The target was a putative snRNP Sm-like protein.

Target sequence: MEETLRPLDVLNSAKGTRVMVDLKNGKQLVGTLLAFDIHINIVLDDAEEIIENETKRKLGKIFVRGDTIISIAVK

Starting antibody Fv, numbered sequentially along each chain: VH: EVQLVESGGGLVQPGGSLRLSCAASGFTFSGYWMHWVRQAPGKGLEWVAGIHTGPGYTYYADSVKGRFTISADTSKNTAYLQMNSLRAEDTAVYYCARDYVRGGPFAWYWGQGTLVTVSS VL: DIQMTQSPSSLSASVGDRVTITCRASQDIYSFLAWYQQKPGKAPKLLISWADTLESGVPSRFSGSGSGTDFTLTISSLQPEDFATYYCQQGLFRTRTFGQGTKVEIK

Folding the sequences together gives this model.
């Protein structure tokens, strides 16, 4: 069985779910994926900044530039 | 085929040191979270340490912080666990594991484990 | 730190029984929850990711449910090969935490 290799379709199917975002600066964000564009700029809602093994800040709704992202773990 | 093979276990006296290796093959090593998870005889699983093989960020369980060091050598596709100041309660089978997806929180690939015995 | 509590610690059941194992997180972990199966002498095997996603190669008799703090693994019709210890694991924080395990024995 072959599946599409369109990365943005993966993100589109993950809208409304919580995702885990690893950032280039070593920080990690967890939040509800609301939106993204072709450059993988994303908007997260109810976002939490995780540093090491604890939530450091609750960030609410945030825009994350695609060029700061290493990976997005989605369901 | 993804494979993880641990080595370096053995018998060591309390206060001693040991270095475990996890040789990886079948995937591009850089860019994954790799973990060491241990299991004392007859006991449950305990996460020990993790490393991101890209930027090299590391995390440790409180029980080993300051005594164990996780590292990776991307030129050898190998993760390491340097264990110092070993205690009897460190006796366990040590598994190497890789998360299923980059940055993902779940370990899909596991090695078969290497036994570390800390005893007088 | 997040504590993961499994219930029961062990159980005995007959082939064909429906088996339910629960896992409770000490704080909200959303759906960042996995279930592993481990047989004696073997490495753990990932069964369920994201609380309810059945992993490739895992029999359909296994299912997961829950979100937030309360999670359930169900084996709809226990088979002899399901005799094992089961662990939940939270994946919200990098300091992963496993439950203490549930040993499933065949009567």
């Amino acid at each position: 069985m072959e599946e599409t290799l369109r990365p943005l379709d993966v993100l589109n199917s993950a809208k409304g779910t919580r995702v885990m975002v690893d950032l280039k600066n070593g920080k990690q964000l967890v939040g509800t994926l609301l939106a993204f564009d072709i450059h993988i700029n994303i908007v997260l809602d109810d976002a939490e900044e995780i540093i090491e093994n604890e939530t450091k800040r609750k960030l609410g709704k945030i825009f994350v530039r695609g060029d700061t992202i290493i990976s997005i773990a989605v369901k | 085929e993804v494979q993880l093979v641990e080595s370096g276990g053995g018998l060591v006296q309390p206060g001693g040191s040991l270095r475990l290796s996890c040789a990886a093959s079948g995937f591009t090593f850089s860019g994954y979270w790799m973990h060491w998870v241990r299991q004392a005889p007859g006991k449950g699983l305990e996460w020990v340490a993790g490393i991101h093989t890209g930027p090299g960020y590391t995390y440790y369980a409180d029980s080993v912080k300051g005594r164990f060091t996780i590292s990776a050598d991307t030129s050898k596709n190998t993760a390491y666990l340097q264990m110092n100041s070993l205690r009897a309660e460190d006796t366990a089978v040590y598994y190497c594991a890789r998360d299923y997806v980059r940055g993902g929180p779940f370990a899909w690939y596991w090695g078969q484990g290497t036994l570390v015995t800390v005893s007088s | 730190d997040i504590q993961m509590t499994q219930s029961p610690s062990s159980l005995s059941a007959s082939v064909g029984d429906r088996v339910t194992i629960t896992c409770r997180a000490s704080q909200d972990i959303y759906s960042f929850l996995a279930w592993y199966q481990q047989k004696p002498g073997k490495a753990p095997k990932l069964l369920i990711s994201w609380a309810d996603t059945l992993e490739s190669g895992v029999p359909s008799r296994f299912s997961g449910s829950g979100s937030g703090t309360d999670f359930t693994l169900t084996i709809s019709s226990l088979q002899p090969e399901d005799f094992a210890t089961y662990y939940c694991q939270q994946g919200l924080f990098r300091t992963r935490t496993f439950g203490q395990g549930t040993k499933v024995e065949i009567k």

All structures and changes in binding were computational predictions, and none was confirmed by measurement.

The first mutant was heavy P55M, and modelled binding moved neither up nor down from the starting design. Heavy Pro55, in CDR-H2, rested against target Ile70. The longer methionine kept that contact and also reached target Lys24, to no evident benefit. The starting design remained the incumbent.

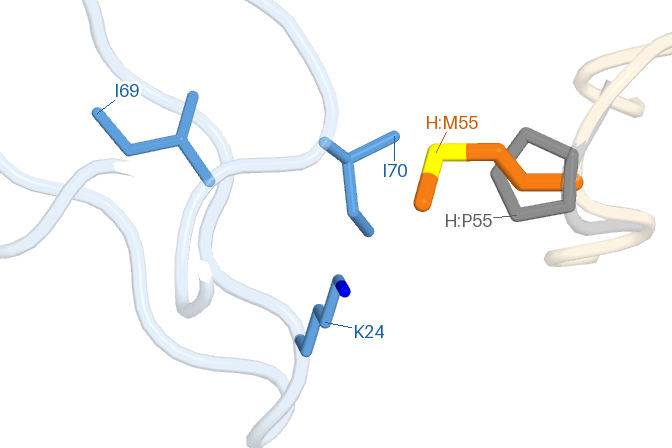
Heavy P55M near target Lys24 and Ile70, with the old binder laid onto the new pose, the old side chain gray, the new one orange and target residues blue. In every panel, a dashed line is a polar contact in that particular model; the text goes by what most predictions agree on, which may be fewer bonds.

With light L92T+F93N+R94S, the binder was predicted to bind far less avidly, and the mutant was dropped. In CDR-L3, Leu92 had lain against target Val30 and Ile50, Phe93 had covered target Ile50, Asn53 and Glu54, and Arg94 had formed a salt bridge with target Asp22. The mutant could not be placed reliably on the target. Small polar residues removed both hydrophobic surface and a positive charge, and either loss could have been responsible.

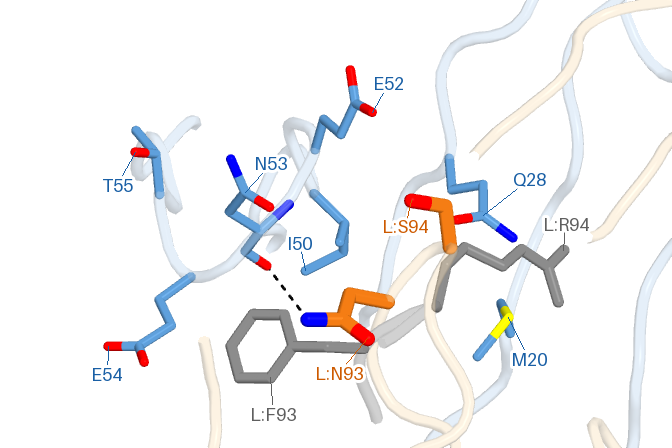
Light F93N+R94S with target Gln28, Ile50, Asn53 and Glu54.

Relative to the incumbent, light F32L+D52P+R94F made the computed interaction much weaker and was discarded. No trustworthy pose emerged. Light Phe32, in CDR-L1, had covered target Met20 and Val30, while light Asp52, in CDR-L2, had paired with target Lys75. The mutations removed that ring and the charges facing target Lys75 and Asp22, and proline may also have strained the loop. These effects could not be separated.

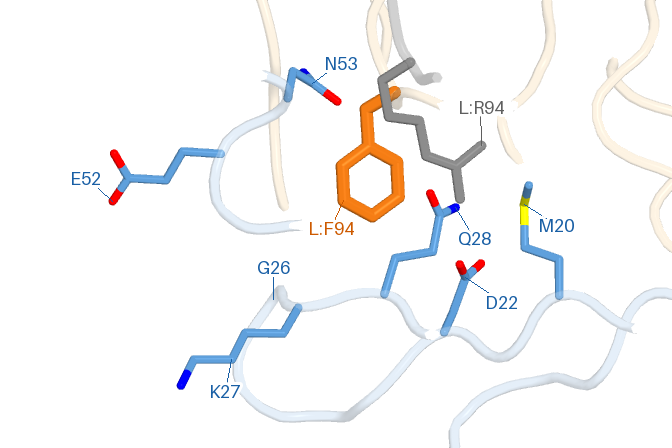
Light R94F with target Met20, Asp22 and Gln28.

Light T95L was evaluated next, and the predicted effect was inconsequential. Thr95, in CDR-L3, had leaned on target Asn53, whereas leucine hydrogen-bonded to it through the binder's backbone. Such a bond needs no particular side chain, which may explain the tolerance. The incumbent stayed.

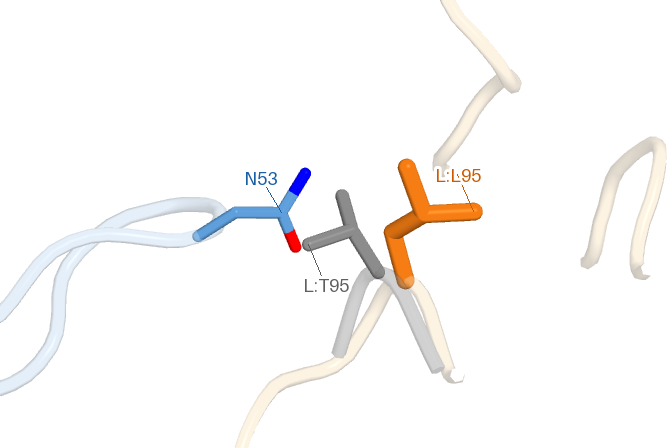
Light T95L beside target Asn53.

Per the model, binding after heavy Y57F plus light F93R+T95L stayed about level, so the incumbent was kept. Without its hydroxyl, heavy residue 57 in CDR-H2 lost its hydrogen bonds to the backbone of target Lys24 and Gly26, but the ring lay against target Lys24, Asn25, Gly26 and Ile70. Light Arg93 still touched target Ile50 and hydrogen-bonded to target Thr55 and the Asn53 backbone. The backbones of light Arg94 and Leu95 also bonded to target Asn53. Meanwhile, heavy Tyr59 left target Glu52 and heavy Pro105 left target Met20, so gains and losses may have cancelled.

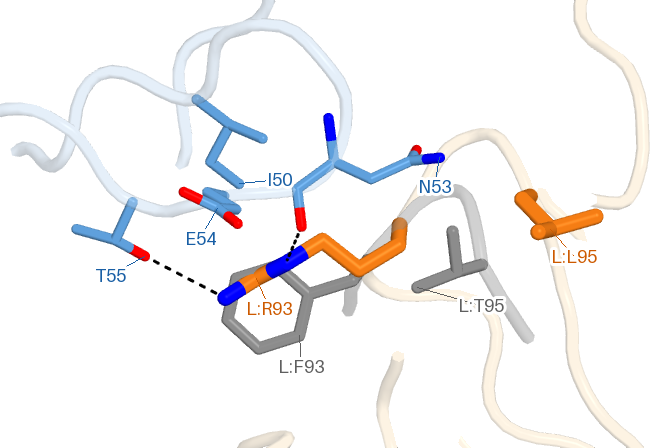
Light F93R+T95L with target Ile50, Asn53, Glu54 and Thr55.

With heavy Y57F+P105L plus light G91L, the binder was expected to bind more avidly, and this mutant became the incumbent. Heavy Phe57 stayed on target Asn25 and Gly26 without the tyrosine's hydrogen bonds. In CDR-H3, Leu105 met target Ala73, where proline had met target Met20. Light Leu91, in CDR-L3, only grazed target Met20, as glycine had. Elsewhere, the light Asp28 backbone and the light Phe93 ring gained contact with target Lys56, and light Arg94 settled against target Gln28. The added hydrophobic bulk may have seated the loops better, but no single mutation could be credited.

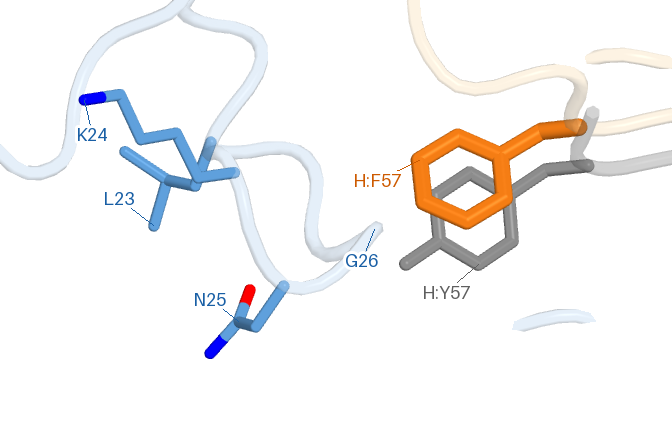
Heavy Y57F with target Lys24, Asn25 and Gly26.

Against the new incumbent, heavy P55Y plus light F32Y+F93L weakened the predicted interaction and was not kept. Heavy Tyr55 added target Lys24 to the Ile70 contact, as methionine had, and light Tyr32 still covered target Met20 and Val30. Light Leu93, however, touched only target Asn53, whereas phenylalanine had spanned target Ile50, Glu54 and Lys56. Losing that broad ring was a plausible cause, though it was not tested alone here.

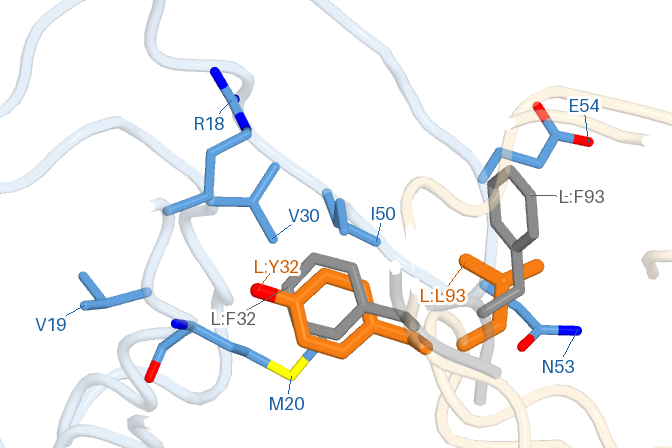
Light F32Y+F93L with target Met20, Val30, Ile50 and Asn53.

For heavy Y59F+G103P plus light F32R, the computed verdict was severely detrimental, and the incumbent stood. Heavy Tyr59, in CDR-H2, had rested on target Glu52, and heavy Gly103, in CDR-H3, had just brushed target Ser71 and Ala73. Light Arg32 put a charge where a ring had covered the hydrophobic target Met20 and Val30, probably a poor match. Proline could also have distorted CDR-H3, but without a dependable pose both ideas remained conjecture.

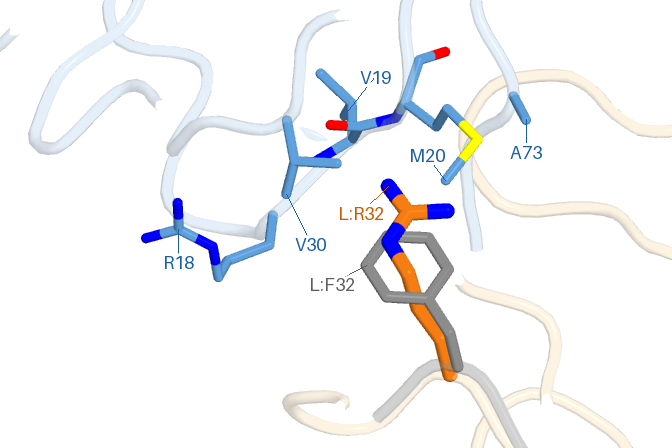
Light F32R, laid onto the earlier design's pose, with target Arg18, Met20 and Val30.

Modelled binding after light Y30T+F32H+T53I moved sharply downward, and the mutant was set aside. Light Tyr30, in CDR-L1, had lain against target Arg18 and Val30 and hydrogen-bonded to target Glu48, while light Thr53, in CDR-L2, had scarcely reached target Lys75. The new binding geometry was unresolved. Threonine lacks tyrosine's reach and histidine is more polar than phenylalanine, so the cover over target Met20 and Val30 probably suffered.

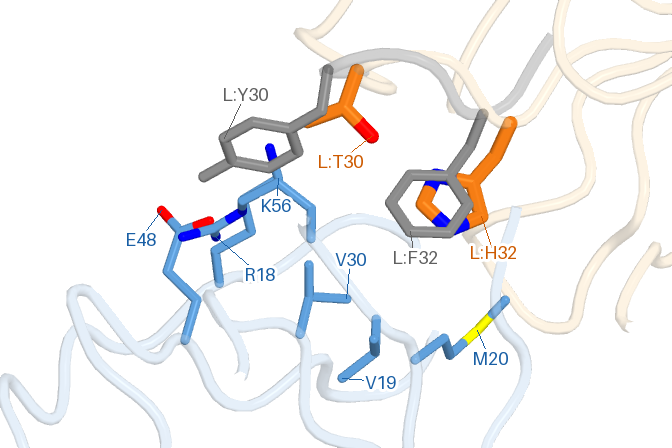
Light Y30T+F32H with target Arg18, Met20, Val30 and Glu48.

With light R94K, the binder was predicted to bind much as before, and arginine was retained. Lysine stayed against target Gln28 but lost the salt bridge to target Asp22. That particular bridge therefore seemed dispensable, at least while a positive charge remained nearby.

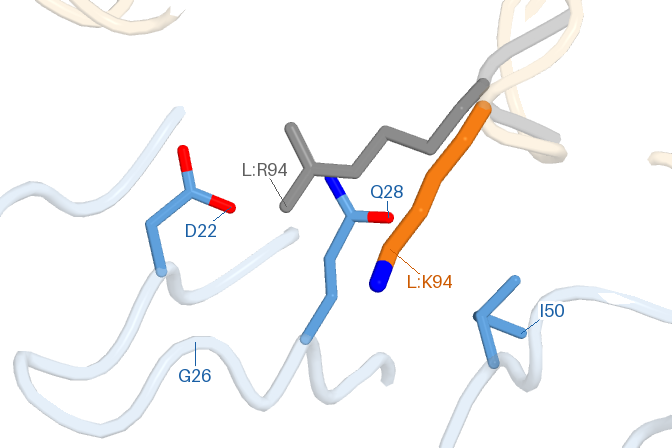
Light R94K with target Asp22 and Gln28.

Heavy P55W plus light Y30K+R94Q made the modelled interaction far weaker than the incumbent's and was rejected. Heavy Trp55 touched target Lys24 and Ile70. Light Lys30 formed a salt bridge with target Glu48 but gave up the ring's contacts with target Arg18 and Val30. Light Gln94 exchanged the bridge to target Asp22 for hydrogen bonds to target Gln28 and Glu52, and light Asp28 and Phe93 both lost target Lys56. The new polar contacts apparently could not make up for the lost packing and the missing charge at light 94.

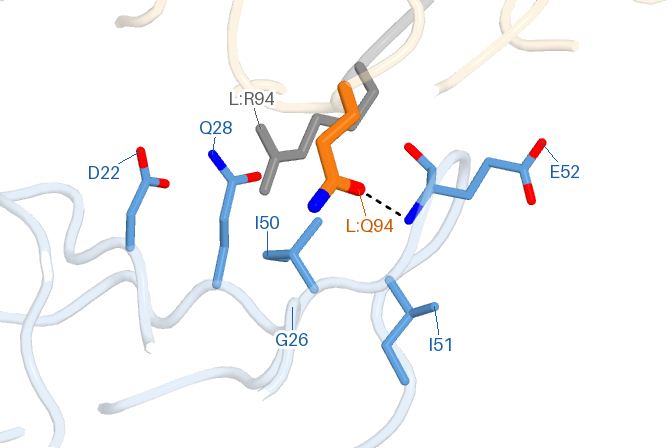
Light R94Q with target Asp22, Gln28 and Glu52.

Heavy Y59K was judged inconsequential by the calculation and was not carried forward. Lysine replaced the ring's contact with target Glu52 by a salt bridge, while heavy Trp33 lost its hydrogen bond to target Asp22. The two changes may have offset each other.

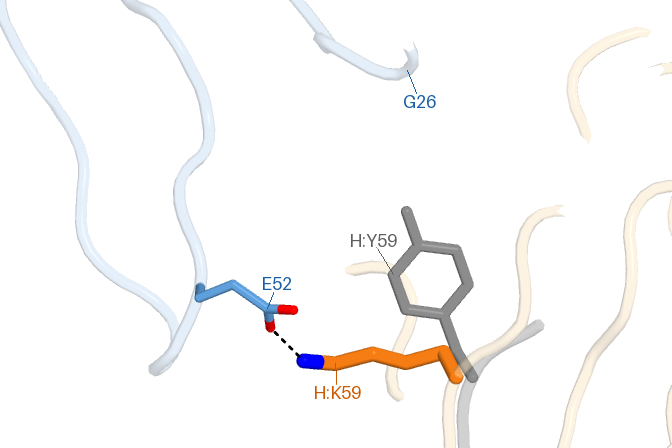
Heavy Y59K with target Gly26 and Glu52.

Per the model, binding after heavy W33S+G103N plus light D52Y moved downward, leaving the incumbent in place. Heavy Trp33, in CDR-H1, had donated a hydrogen bond to target Asp22, and neither heavy Ser33 nor Asn103 held a lasting target contact. Light Tyr52 lay against target Lys75 and hydrogen-bonded to it, but no longer matched its charge. Loss of the large indole or of the salt bridge could have explained the decline.

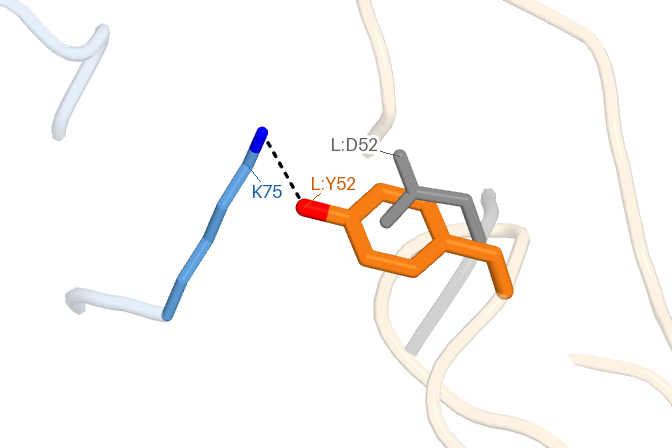
Light D52Y beside target Lys75.

With light F93R alone, the binder was expected to bind less avidly, so phenylalanine stayed. Arginine again hydrogen-bonded to target Thr55 and the Asn53 backbone, but the ring's contacts with target Ile50, Glu54 and Lys56 disappeared. The same mutation had been tolerated earlier alongside others, when arginine still reached target Ile50 and there was no target Lys56 contact to lose. Its cost therefore seemed to depend on how much packing it displaced.

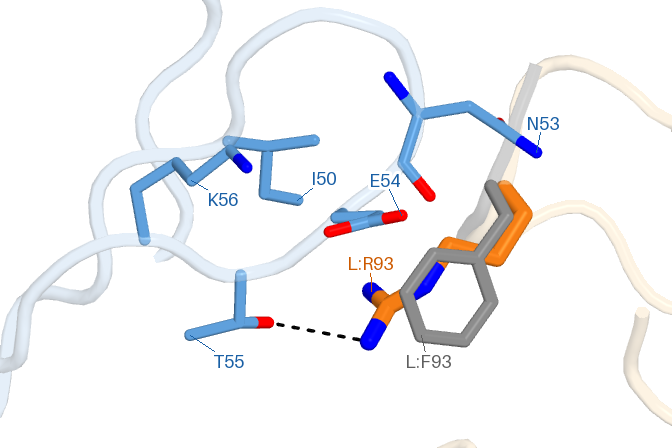
Light F93R with target Ile50, Asn53, Thr55 and Lys56.

Relative to the incumbent, heavy H52R strengthened the predicted interaction and was adopted. His52, in CDR-H2, had made only glancing contact with target Ile70. The longer, positively charged arginine formed a salt bridge with target Asp22, which already engaged heavy Trp33 and light Arg94. As the only mutation, it accounted for the gain, most likely through that added charge pair.

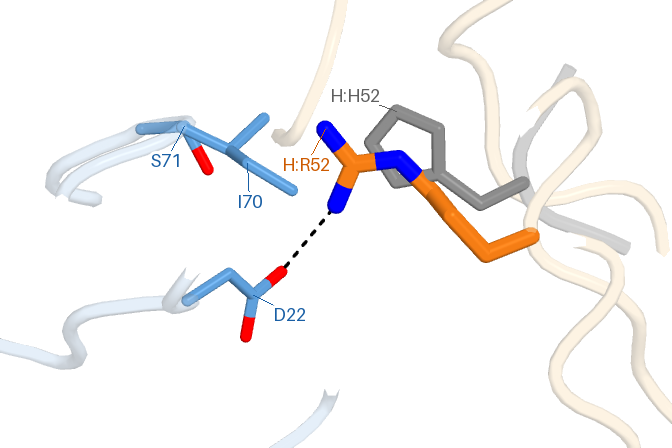
Heavy H52R with target Asp22, Ile70 and Ser71.

The best design overall carried heavy H52R+Y57F+P105L plus light G91L. It was predicted to bind far better than the starting design, with moderate confidence in the modelled interface.

Final sequence: VH: EVQLVESGGGLVQPGGSLRLSCAASGFTFSGYWMHWVRQAPGKGLEWVAGIRTGPGFTYYADSVKGRFTISADTSKNTAYLQMNSLRAEDTAVYYCARDYVRGGLFAWYWGQGTLVTVSS VL: DIQMTQSPSSLSASVGDRVTITCRASQDIYSFLAWYQQKPGKAPKLLISWADTLESGVPSRFSGSGSGTDFTLTISSLQPEDFATYYCQQLLFRTRTFGQGTKVEIK

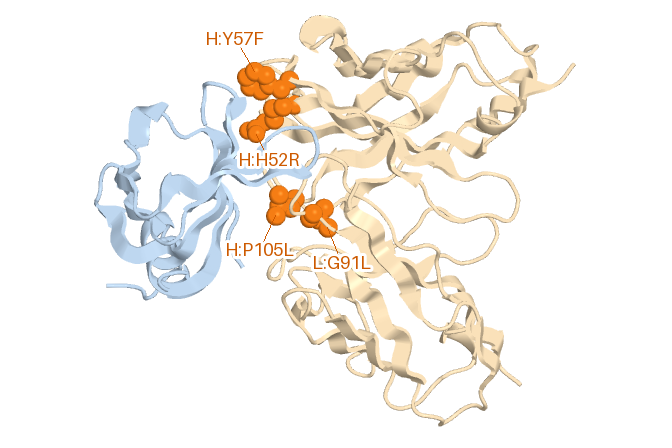
The whole final complex, with the target pale blue, the binder pale orange and the side chains of heavy H52R+Y57F+P105L and light G91L as orange spheres.

The predictions favored positive charge and hydrogen-bond donors around target Asp22. Arginine at heavy 52 was the only gain traced to one mutation, and it sat alongside heavy Trp33 and light Arg94, where lysine had also served. They also favored aromatic rings at light 30, 32 and 93, with light Leu92, over the hydrophobic strand residues Met20, Val30 and Ile50 of the target. Light Trp50 lay along target Ala73 to Lys75, and acidic light Asp52 paired with that lysine. Heavy Phe57, heavy Leu105 and light Leu91 were supported as a set, with heavy Leu105 touching both target Met20 and Ala73 in the final model.

Single mutations at heavy 55, heavy 59 and light 95 made little difference. The predictions argued against trading the light-chain rings for smaller or charged residues, even in return for new polar contacts, and against removing the charges at light 52 and 94. Apart from light F93R, those warnings rested on mutants with several changes at once.